# A minibinder against the transcriptional regulator FurA

Target, FurA: MATAMHRDEAEAHLRAAGLKVTAPRLAVLEAVTGNGHLDADAVHARVVDALPGTPLQSVYNVLGALHGAGLLRRIEPAGSAALYESRIGDNHHHVVCTRCHAVADVDCVVGEAPCLVPSTAGGFAIHTAEVTFWGLCADCQREATG

Starting binder: GKEFLVLANFKKGTGRVYVSFPSDDTAHIKMIAPSGKTKEMDIPFNKTAFKSDDALAEMVKDVAEDEVDAYSKLFDGDKDYDADLTLIKQ

Predicted starting complex, target first:
Amino acid sequence: MATAMHRDEAEAHLRAAGLKVTAPRLAVLEAVTGNGHLDADAVHARVVDALPGTPLQSVYNVLGALHGAGLLRRIEPAGSAALYESRIGDNHHHVVCTRCHAVADVDCVVGEAPCLVPSTAGGFAIHTAEVTFWGLCADCQREATG
Amino acid sequence: GKEFLVLANFKKGTGRVYVSFPSDDTAHIKMIAPSGKTKEMDIPFNKTAFKSDDALAEMVKDVAEDEVDAYSKLFDGDKDYDADLTLIKQ
Repeated sequence: MATAMHRDEAEAHLRAAGLKVTAPRLAVLEAVTGNGHLDADAVHARVVDALPGTPLQSVYNVLGALHGAGLLRRIEPAGSAALYESRIGDNHHHVVCTRCHAVADVDCVVGEAPCLVPSTAGGFAIHTAEVTFWGLCADCQREATG
Repeated sequence: GKEFLVLANFKKGTGRVYVSFPSDDTAHIKMIAPSGKTKEMDIPFNKTAFKSDDALAEMVKDVAEDEVDAYSKLFDGDKDYDADLTLIKQ
């Protein structure tokens, strides 16, 4: 269930993160919220619908600022452009299709970080585990059997 | 063509961002930090997408602030400033 972010919630998030409120920042945050995993071009397409004329460079800059402020999560699956999502603050993971690069969320069954304990830690204090599952999506499975 | 100046008024000095339009599809941005260090770039920018000069000016101010923040090291990492826009050339 996707939930659109209200404008005053978006403004509050920006201010709490120490970011000035600008029209492109609001538009980018609203474009990502509730819309899965988007690359910068997909974000830009949505932003232009709400704020015509927004340059792609502004979208890149804003995505970087929002990510750096902890308002968005960035993932970089091998062989894909960086993807942005608004789902933050939980211990979820991702599954990526090796053929078409489709990405989906996978909930962590354990519910606590780290959800996996390695057999050795090399002297590291381990705080989190990020798991990426690689395989074939349903559509690519059908093509692989043909 | 049009040229805008965005003043970034930091506590310790004023940065300047000049935005001009070499073509309808390109914006030229020149940032000058209070130190005198500069950064220049061209970005794709569709000037004709704007219905009024006021709408263009508002976007120019937002873009300039986004660039100042993206290149905050040019401005000694200071993020506390107010921005003022002026049209300096028609």

The structures and binding outcomes described here all come from computation, and none is an experimental measurement.

## Helix 1 opposite the target's Arg25 and Asn61

The binder mutations Asp69Lys and Lys79Ser are together predicted to be severely damaging. In the starting design, Asp69 on helix 1 forms a salt bridge with the target's Arg25, while Lys79, in a loop, only grazes the target's Lys20. The mutant cannot be placed on FurA with confidence. Putting a positive charge opposite an arginine is a plausible cause, although the serine may contribute. The starting design remains the baseline, on which each mutant is built until a better one replaces it.

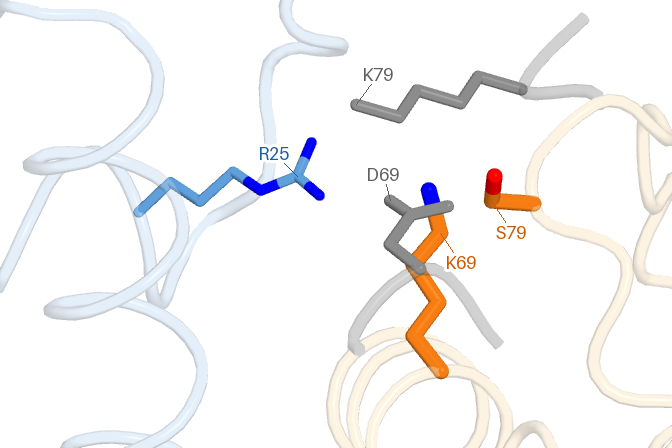
Asp69Lys and Lys79Ser with the target's Arg25; old side chains are gray, new ones orange and target residues blue. Here and below, any dashes link polar atoms that lie close in one sampled model; only those that persist from model to model count as bonds in the text.

With Glu67Asn, also on helix 1, predicted affinity rises. The glutamate hydrogen-bonds to the target's Asn61; the asparagine keeps that partner and adds the target's Gln57. A neutral amide can both donate and accept hydrogen bonds, which may suit these target amides better than a carboxylate that only accepts. Although the binder's Asp62 loses its packing against the target's Thr22, this mutant becomes the baseline.

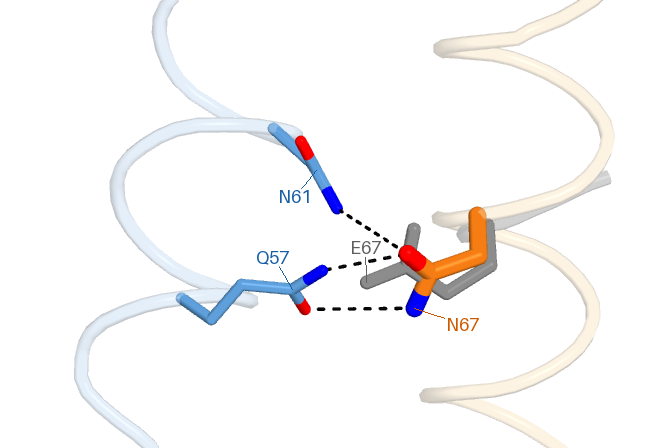
Glu67Asn with the target's Gln57 and Asn61.

## The binder's loops and their neighbors

Combining Phe45Leu with Asp62Asn is predicted to be damaging. In the baseline, the loop residue Phe45 rests against the target's Pro55, and Asp62 on helix 1 against the target's Pro24. Neither replacement holds a lasting contact, and the binder adopts a different pose. Aromatic rings often pair well with proline, so leucine may be a poor substitute, but the two mutations cannot be judged separately. Neither is kept.

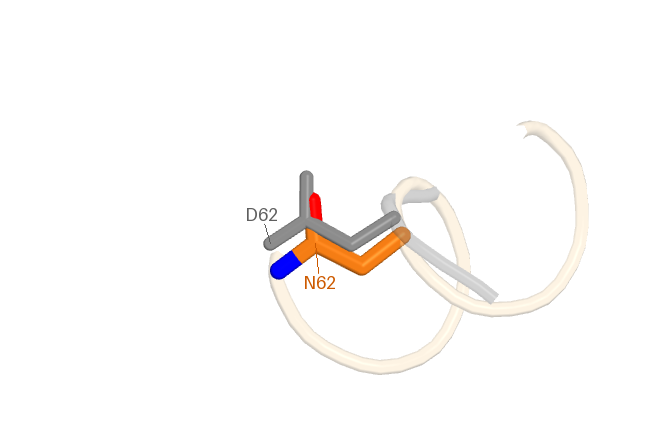
Asp62Asn, with the old binder overlaid on the new pose and no target residue close enough to show.

Tyr81Glu is predicted to be tolerated, with essentially no change in affinity. This loop tyrosine has only a marginal contact with the target's Lys20 in the baseline, and the glutamate engages nothing consistently, despite a charge that could complement lysine. Meanwhile the binder's Asp66 trades its salt bridge with the target's Arg25 for hydrogen bonds to the target's Ser58 and Asn61, also packing against the serine. With no net gain, the baseline stands.

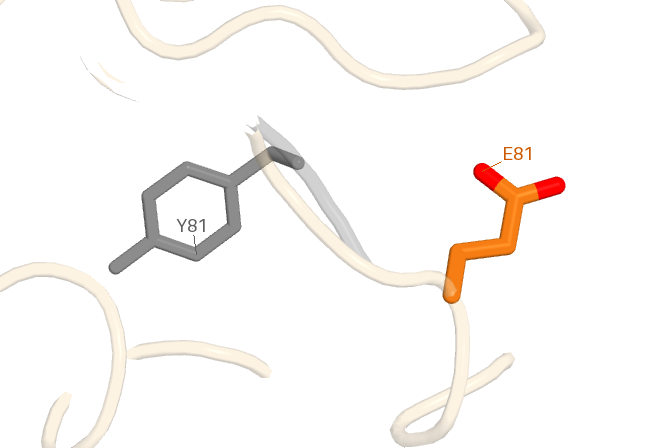
Tyr81Glu, with the old binder overlaid on the new pose and no target residue near enough to draw.

Predicted affinity falls sharply with Pro44Met, which is discarded. Pro44, on strand 4, merely brushes the target's Pro55, yet the mutant has no reliable binding pose. So faint a contact does not explain the loss. Because proline restricts the backbone, it may serve to position the binder's Ile43 and Phe45, both of which lie against Pro55.

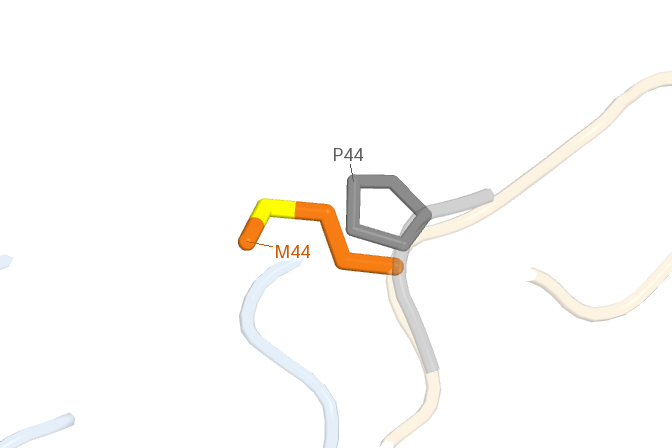
Pro44Met, with the mutant overlaid on the earlier design's pose and no target residue close enough to show.

Tyr81Ala leaves predicted affinity about level and is not adopted. Alanine skims the target's Lys20 much as tyrosine does, and the salt bridge between the binder's Asp66 and the target's Arg25 again disappears. Taken with the glutamate mutant, this suggests that neither the tyrosine ring nor that salt bridge is essential in this baseline.

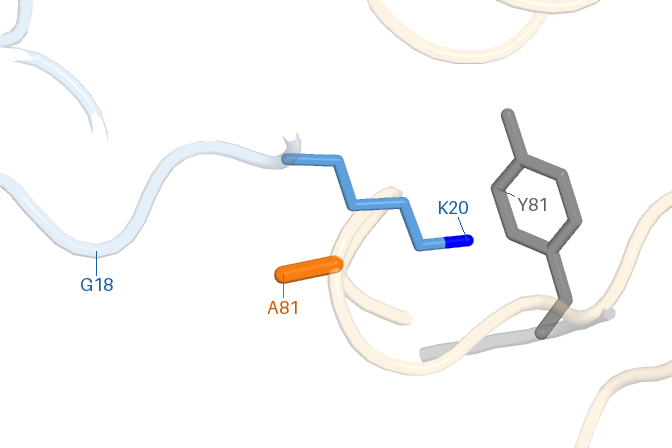
Tyr81Ala with the target's Gly18 and Lys20, the old binder overlaid on the new pose.

## Helix 1 and strand 4 along the target's helices

Val63Leu, on helix 1, is predicted to be damaging. Valine sits firmly against the target's Pro55, whereas leucine makes only glancing contacts with the target's Pro55, Gln57 and Ser58. Both side chains are hydrophobic, so the difference probably lies in shape: the longer leucine reaches more of the surface without fitting any of it closely. Valine stays.

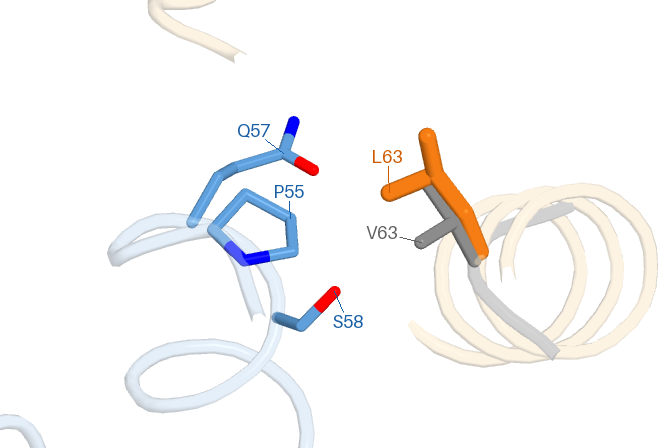
Val63Leu with the target's Pro55, Gln57 and Ser58.

For the mutant carrying Ala70Leu and Tyr81Gln, predicted affinity falls steeply. Ala70 on helix 1 lies snugly against the target's Asn61, but leucine meets Asn61 and the nearby Gln57 only loosely. Gln81 gives up the tyrosine's slight contact with the target's Lys20, although the binder's Ala83 gains a backbone hydrogen bond to that lysine. Since position 81 accepts both glutamate and alanine, added bulk at position 70 is the likelier cause. The baseline is unchanged.

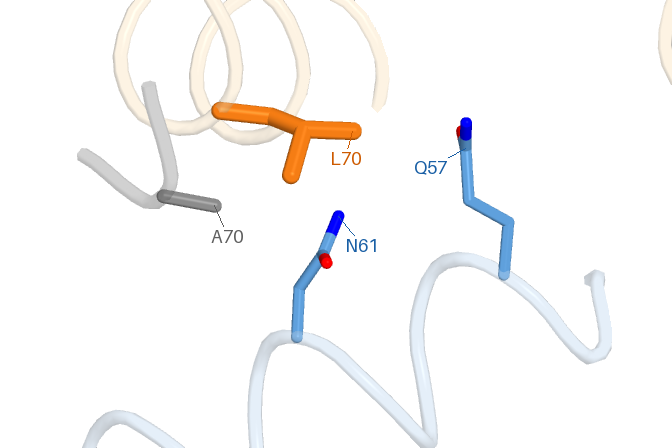
Ala70Leu with the target's Gln57 and Asn61.

Asp62Gln lowers predicted affinity and is set aside. Glutamine touches the target's Pro24 just as aspartate does, but neighboring interactions suffer: the binder's Met59 leaves the target's Leu51, and Asp66 loses its salt bridge with the target's Arg25. That bridge is also absent from tolerated mutants, so it is a weak explanation by itself. Aspartate's short, charged side chain may help seat this stretch of helix.

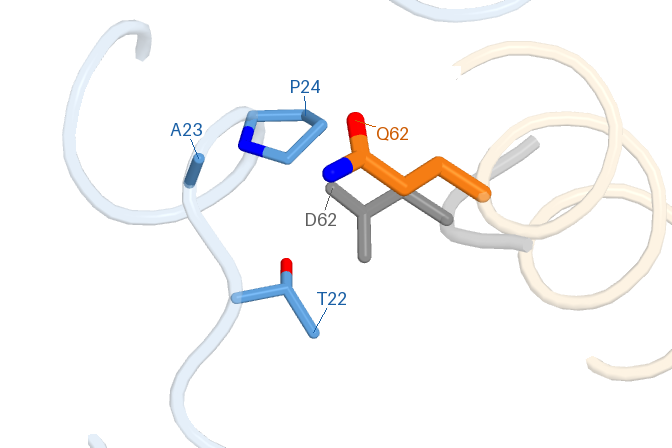
Asp62Gln with the target's Thr22, Ala23 and Pro24.

Ile43Leu, on strand 4, is predicted to be highly damaging. Both isomers contact the target's Pro55 and Gln57, but in the mutant the binder's Asn67 no longer hydrogen-bonds to Gln57. Isoleucine branches close to the backbone, which suits a strand, and its shape may also help hold Gln57 within reach of the asparagine. The contacts only partly account for so large a loss, and isoleucine is retained.

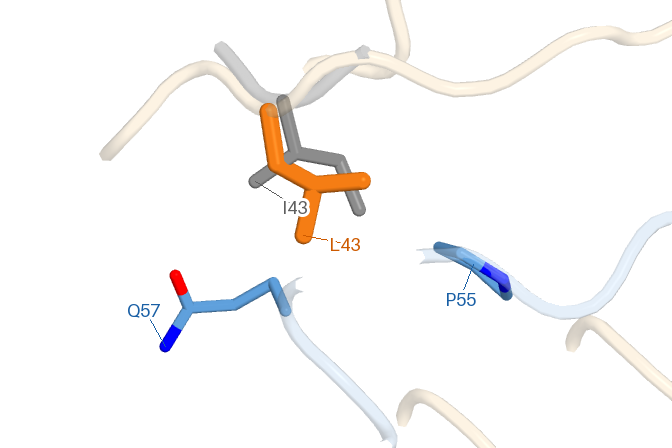
Ile43Leu with the target's Pro55 and Gln57.

Ala70Ile brings a large fall in predicted affinity and is not carried forward. Isoleucine keeps alanine's contact with the target's Asn61 and extends to the target's Gln57, but the binder's Ile43 comes away from the target's Pro55. A bulky residue here may act as a wedge, making local contact at the expense of the fit nearby. This agrees with the leucine mutant and points to a need for a small side chain.

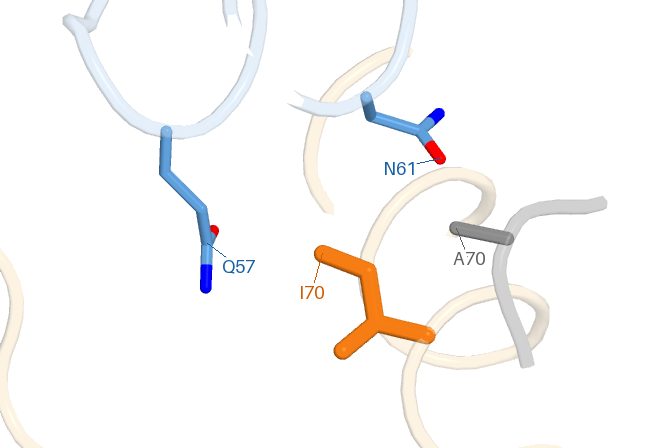
Ala70Ile with the target's Gln57 and Asn61.

Ile43Asn and Asp69Trp, made together, are predicted to be strongly damaging. The first puts a polar amide in place of the hydrocarbon that covers the target's Pro55 and Gln57. The second replaces the acidic partner of the target's Arg25 with a large, uncharged ring. No dependable pose emerges, and either mutation could be responsible. The baseline still carries only Glu67Asn.

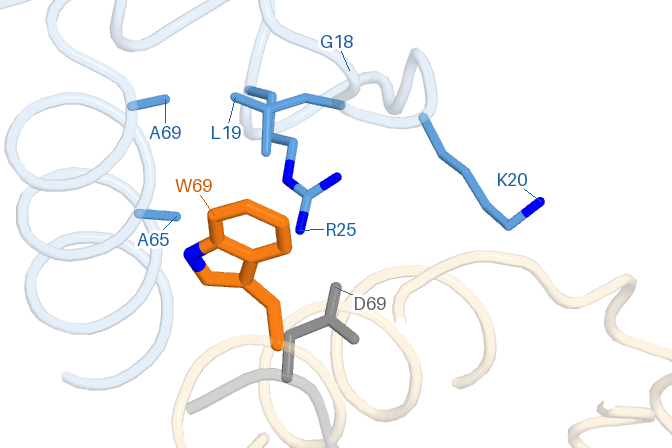
Asp69Trp with the target's Gly18, Leu19, Lys20, Arg25, Ala65 and Ala69.

## The target's loops around Thr22 and Gly53

The helix 1 pair Glu65Val and Asp66Glu is predicted to be advantageous. Where Glu65 hardly reaches the target's Lys20, valine nestles against both Lys20 and Thr22. Where Asp66 forms a salt bridge with the target's Arg25, the longer glutamate instead hydrogen-bonds to the target's Thr22 and Ser58 and lies against its Thr22, Pro24 and Val62.

The binder's neighboring residues also engage more of FurA: Met59 reaches Pro24, and Asp62 regains Thr22 and hydrogen-bonds to the backbone of Ala23. Valine's nonpolar surface and glutamate's extra reach appear to seat the helix more closely, though neither mutation can take the credit alone. Both join Glu67Asn in the new baseline.

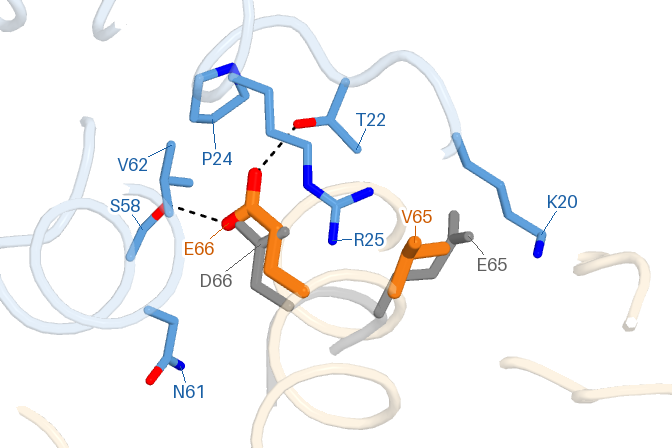
Glu65Val and Asp66Glu with the target's Lys20, Thr22, Pro24, Arg25, Ser58, Asn61 and Val62.

When Phe45Ala is combined with Phe50Met, predicted affinity falls markedly. Of these binder loop residues, Ala45 loses phenylalanine's contact with the target's Pro55, while Met50 preserves the contact with the target's Gly53. The binder's Met59 also withdraws from the target's Pro24, Leu51 and Thr54, suggesting that one or both rings support the surrounding hydrophobic patch. A new salt bridge from Glu66 to the target's Arg25 does not compensate, and both phenylalanines stay.

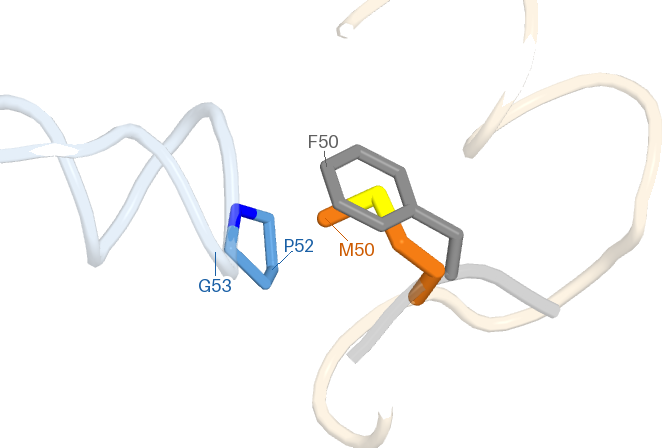
Phe50Met with the target's Pro52 and Gly53.

Met59Leu, on helix 1, is predicted to be tolerated, with no appreciable gain or loss. Methionine spans the target's Pro24, Leu51, Thr54 and Pro55, whereas leucine retains only Pro24. The contacts do not explain why this costs so little, but they caution against blaming other mutants' losses on Met59 alone. The baseline keeps methionine.

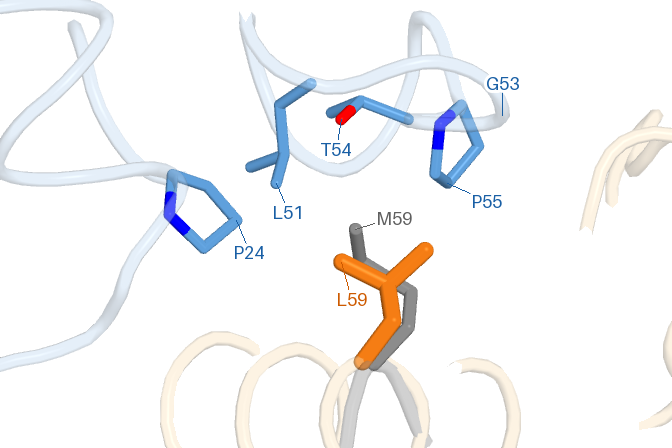
Met59Leu with the target's Pro24, Leu51, Gly53, Thr54 and Pro55.

A mutant with Asp62Thr and Tyr81Gln shows a large fall in predicted affinity and is dropped. Threonine still meets the target's Pro24 but lacks aspartate's contact with Thr22 and its hydrogen bond to the Ala23 backbone. In this baseline, Tyr81 lies against the target's Lys20 and makes a backbone hydrogen bond with it; glutamine does neither. The binder's Val65 also leaves Lys20, and Met59 leaves the target's Pro24 and Leu51. Both mutations may contribute, since the earlier tolerance at position 81 applies to a more loosely engaged tyrosine.

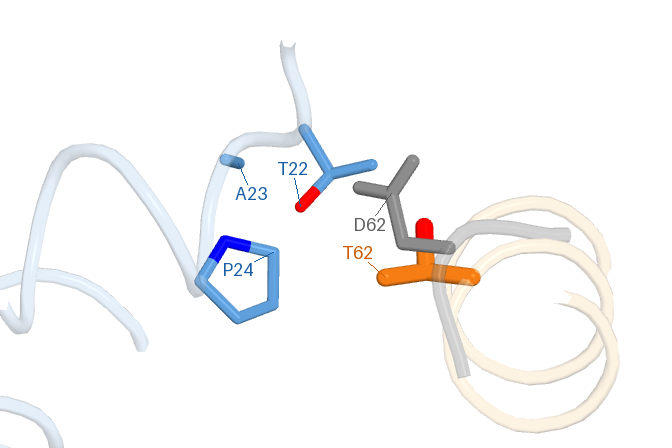
Asp62Thr with the target's Thr22, Ala23 and Pro24.

The loop mutations Phe50Leu and Lys79Asn are jointly predicted to be very damaging. Leucine fails to maintain phenylalanine's contact with the target's Gly53, a residue whose exposed backbone suits a flat ring. Lys79 makes a backbone hydrogen bond with the target's Lys20, whereas asparagine only skirts Lys20 and the target's Gly18. Helix 1 loosens too, as Met59, Val65 and Glu66 part from the target's Pro24, Lys20 and Thr22, respectively, although Glu66 gains a salt bridge with Arg25. The cost cannot be divided between the mutations, and neither is adopted.

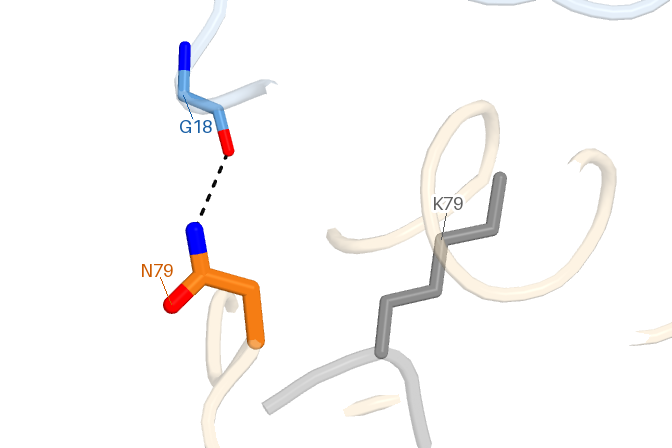
Lys79Asn with the target's Gly18.

## Binder position 65 beside the target's Lys20

Predicted affinity falls with Val65Tyr. Valine touches both Lys20 and Thr22 of the target, but tyrosine touches only the lysine. Around it, the binder's Asp62 loses its hydrogen bond to the Ala23 backbone, Glu66 its packing against Thr22, and Tyr81 its packing against Lys20. The ring seems too large to let the helix settle against this target loop, and valine remains in the baseline.

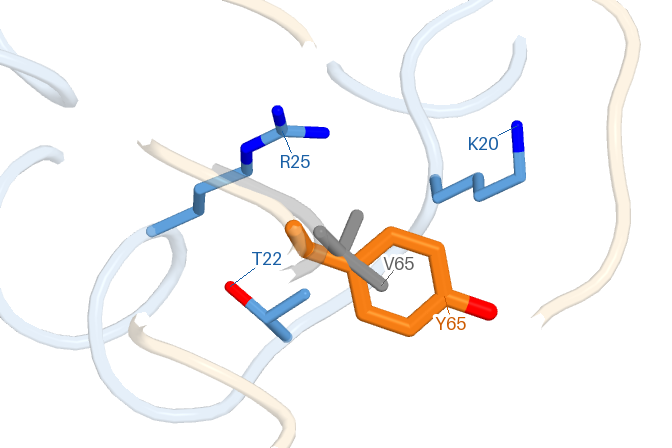
Val65Tyr with the target's Lys20, Thr22 and Arg25.

Val65Trp together with Tyr81His is predicted to be damaging, and the baseline stands. Tryptophan keeps the target's Lys20 but loses Thr22, while histidine preserves none of Tyr81's interactions with Lys20. The binder's Asp62 detaches from the target's Thr22 and Ala23, and Met59 from Pro24, while Glu66 gains packing and a salt bridge with the target's Arg25. The resemblance to Val65Tyr suggests crowding at position 65, though the histidine may add to the loss.

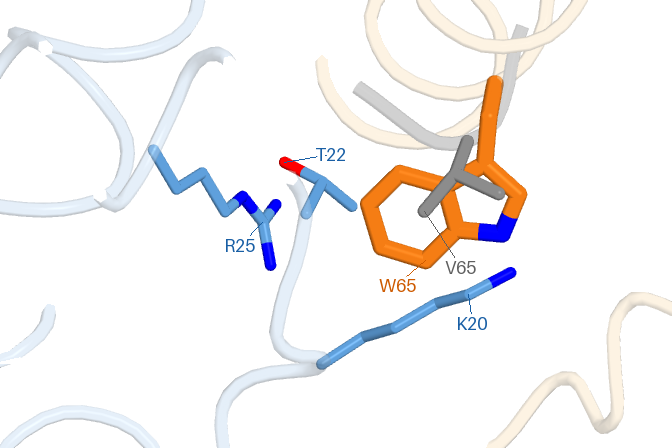
Val65Trp with the target's Lys20, Thr22 and Arg25.

## The interface as a whole

The best design carries Glu65Val, Asp66Glu and Glu67Asn. Its interface is modelled with confidence, and its predicted affinity is far above that of the starting binder.

Final binder: GKEFLVLANFKKGTGRVYVSFPSDDTAHIKMIAPSGKTKEMDIPFNKTAFKSDDALAEMVKDVAVENVDAYSKLFDGDKDYDADLTLIKQ

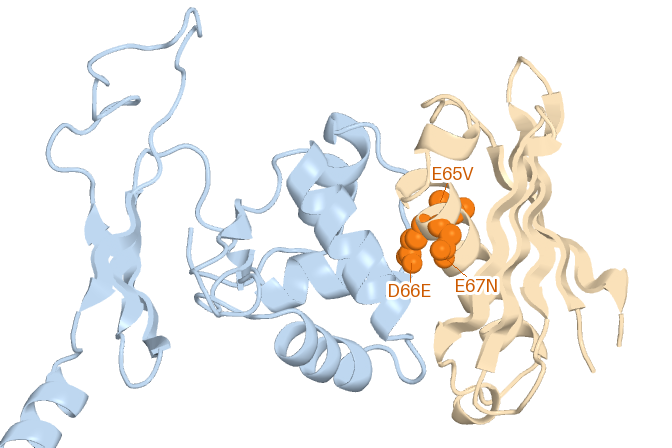
The final complex, with FurA in pale blue, the binder in pale orange and the side chains that differ from the start as orange spheres.

Around FurA's Gly53 and Pro55, the predictions favor closely fitted hydrophobic side chains on the binder: Ile43, Val63 and the rings of Phe45 and Phe50, with Pro44 perhaps shaping the backbone. Leucine is a poor substitute at 43 and 63 but is acceptable at 59. The evidence for the phenylalanines comes only from double mutants.

Along FurA's Lys20 to Pro24, they favor a short acid at binder position 62, a compact hydrophobic residue at 65 and the longer glutamate at 66, which also reaches the target's Ser58. Opposite the target's Gln57 and Asn61, they favor a neutral amide at 67 and a small side chain at 70. Asp69 pairs with the target's Arg25, and Lys79 and Tyr81 make backbone hydrogen bonds with its Lys20; all seem worth keeping, although none is tested alone in the final design.

The predictions argue against aromatic bulk at 65, large aliphatic residues at 70, removal of the acid at 62 and, less certainly, a positive charge facing Arg25. They also give no reason to seek a further salt bridge with Arg25 at the expense of close packing along the target's Lys20, Thr22 and Pro24.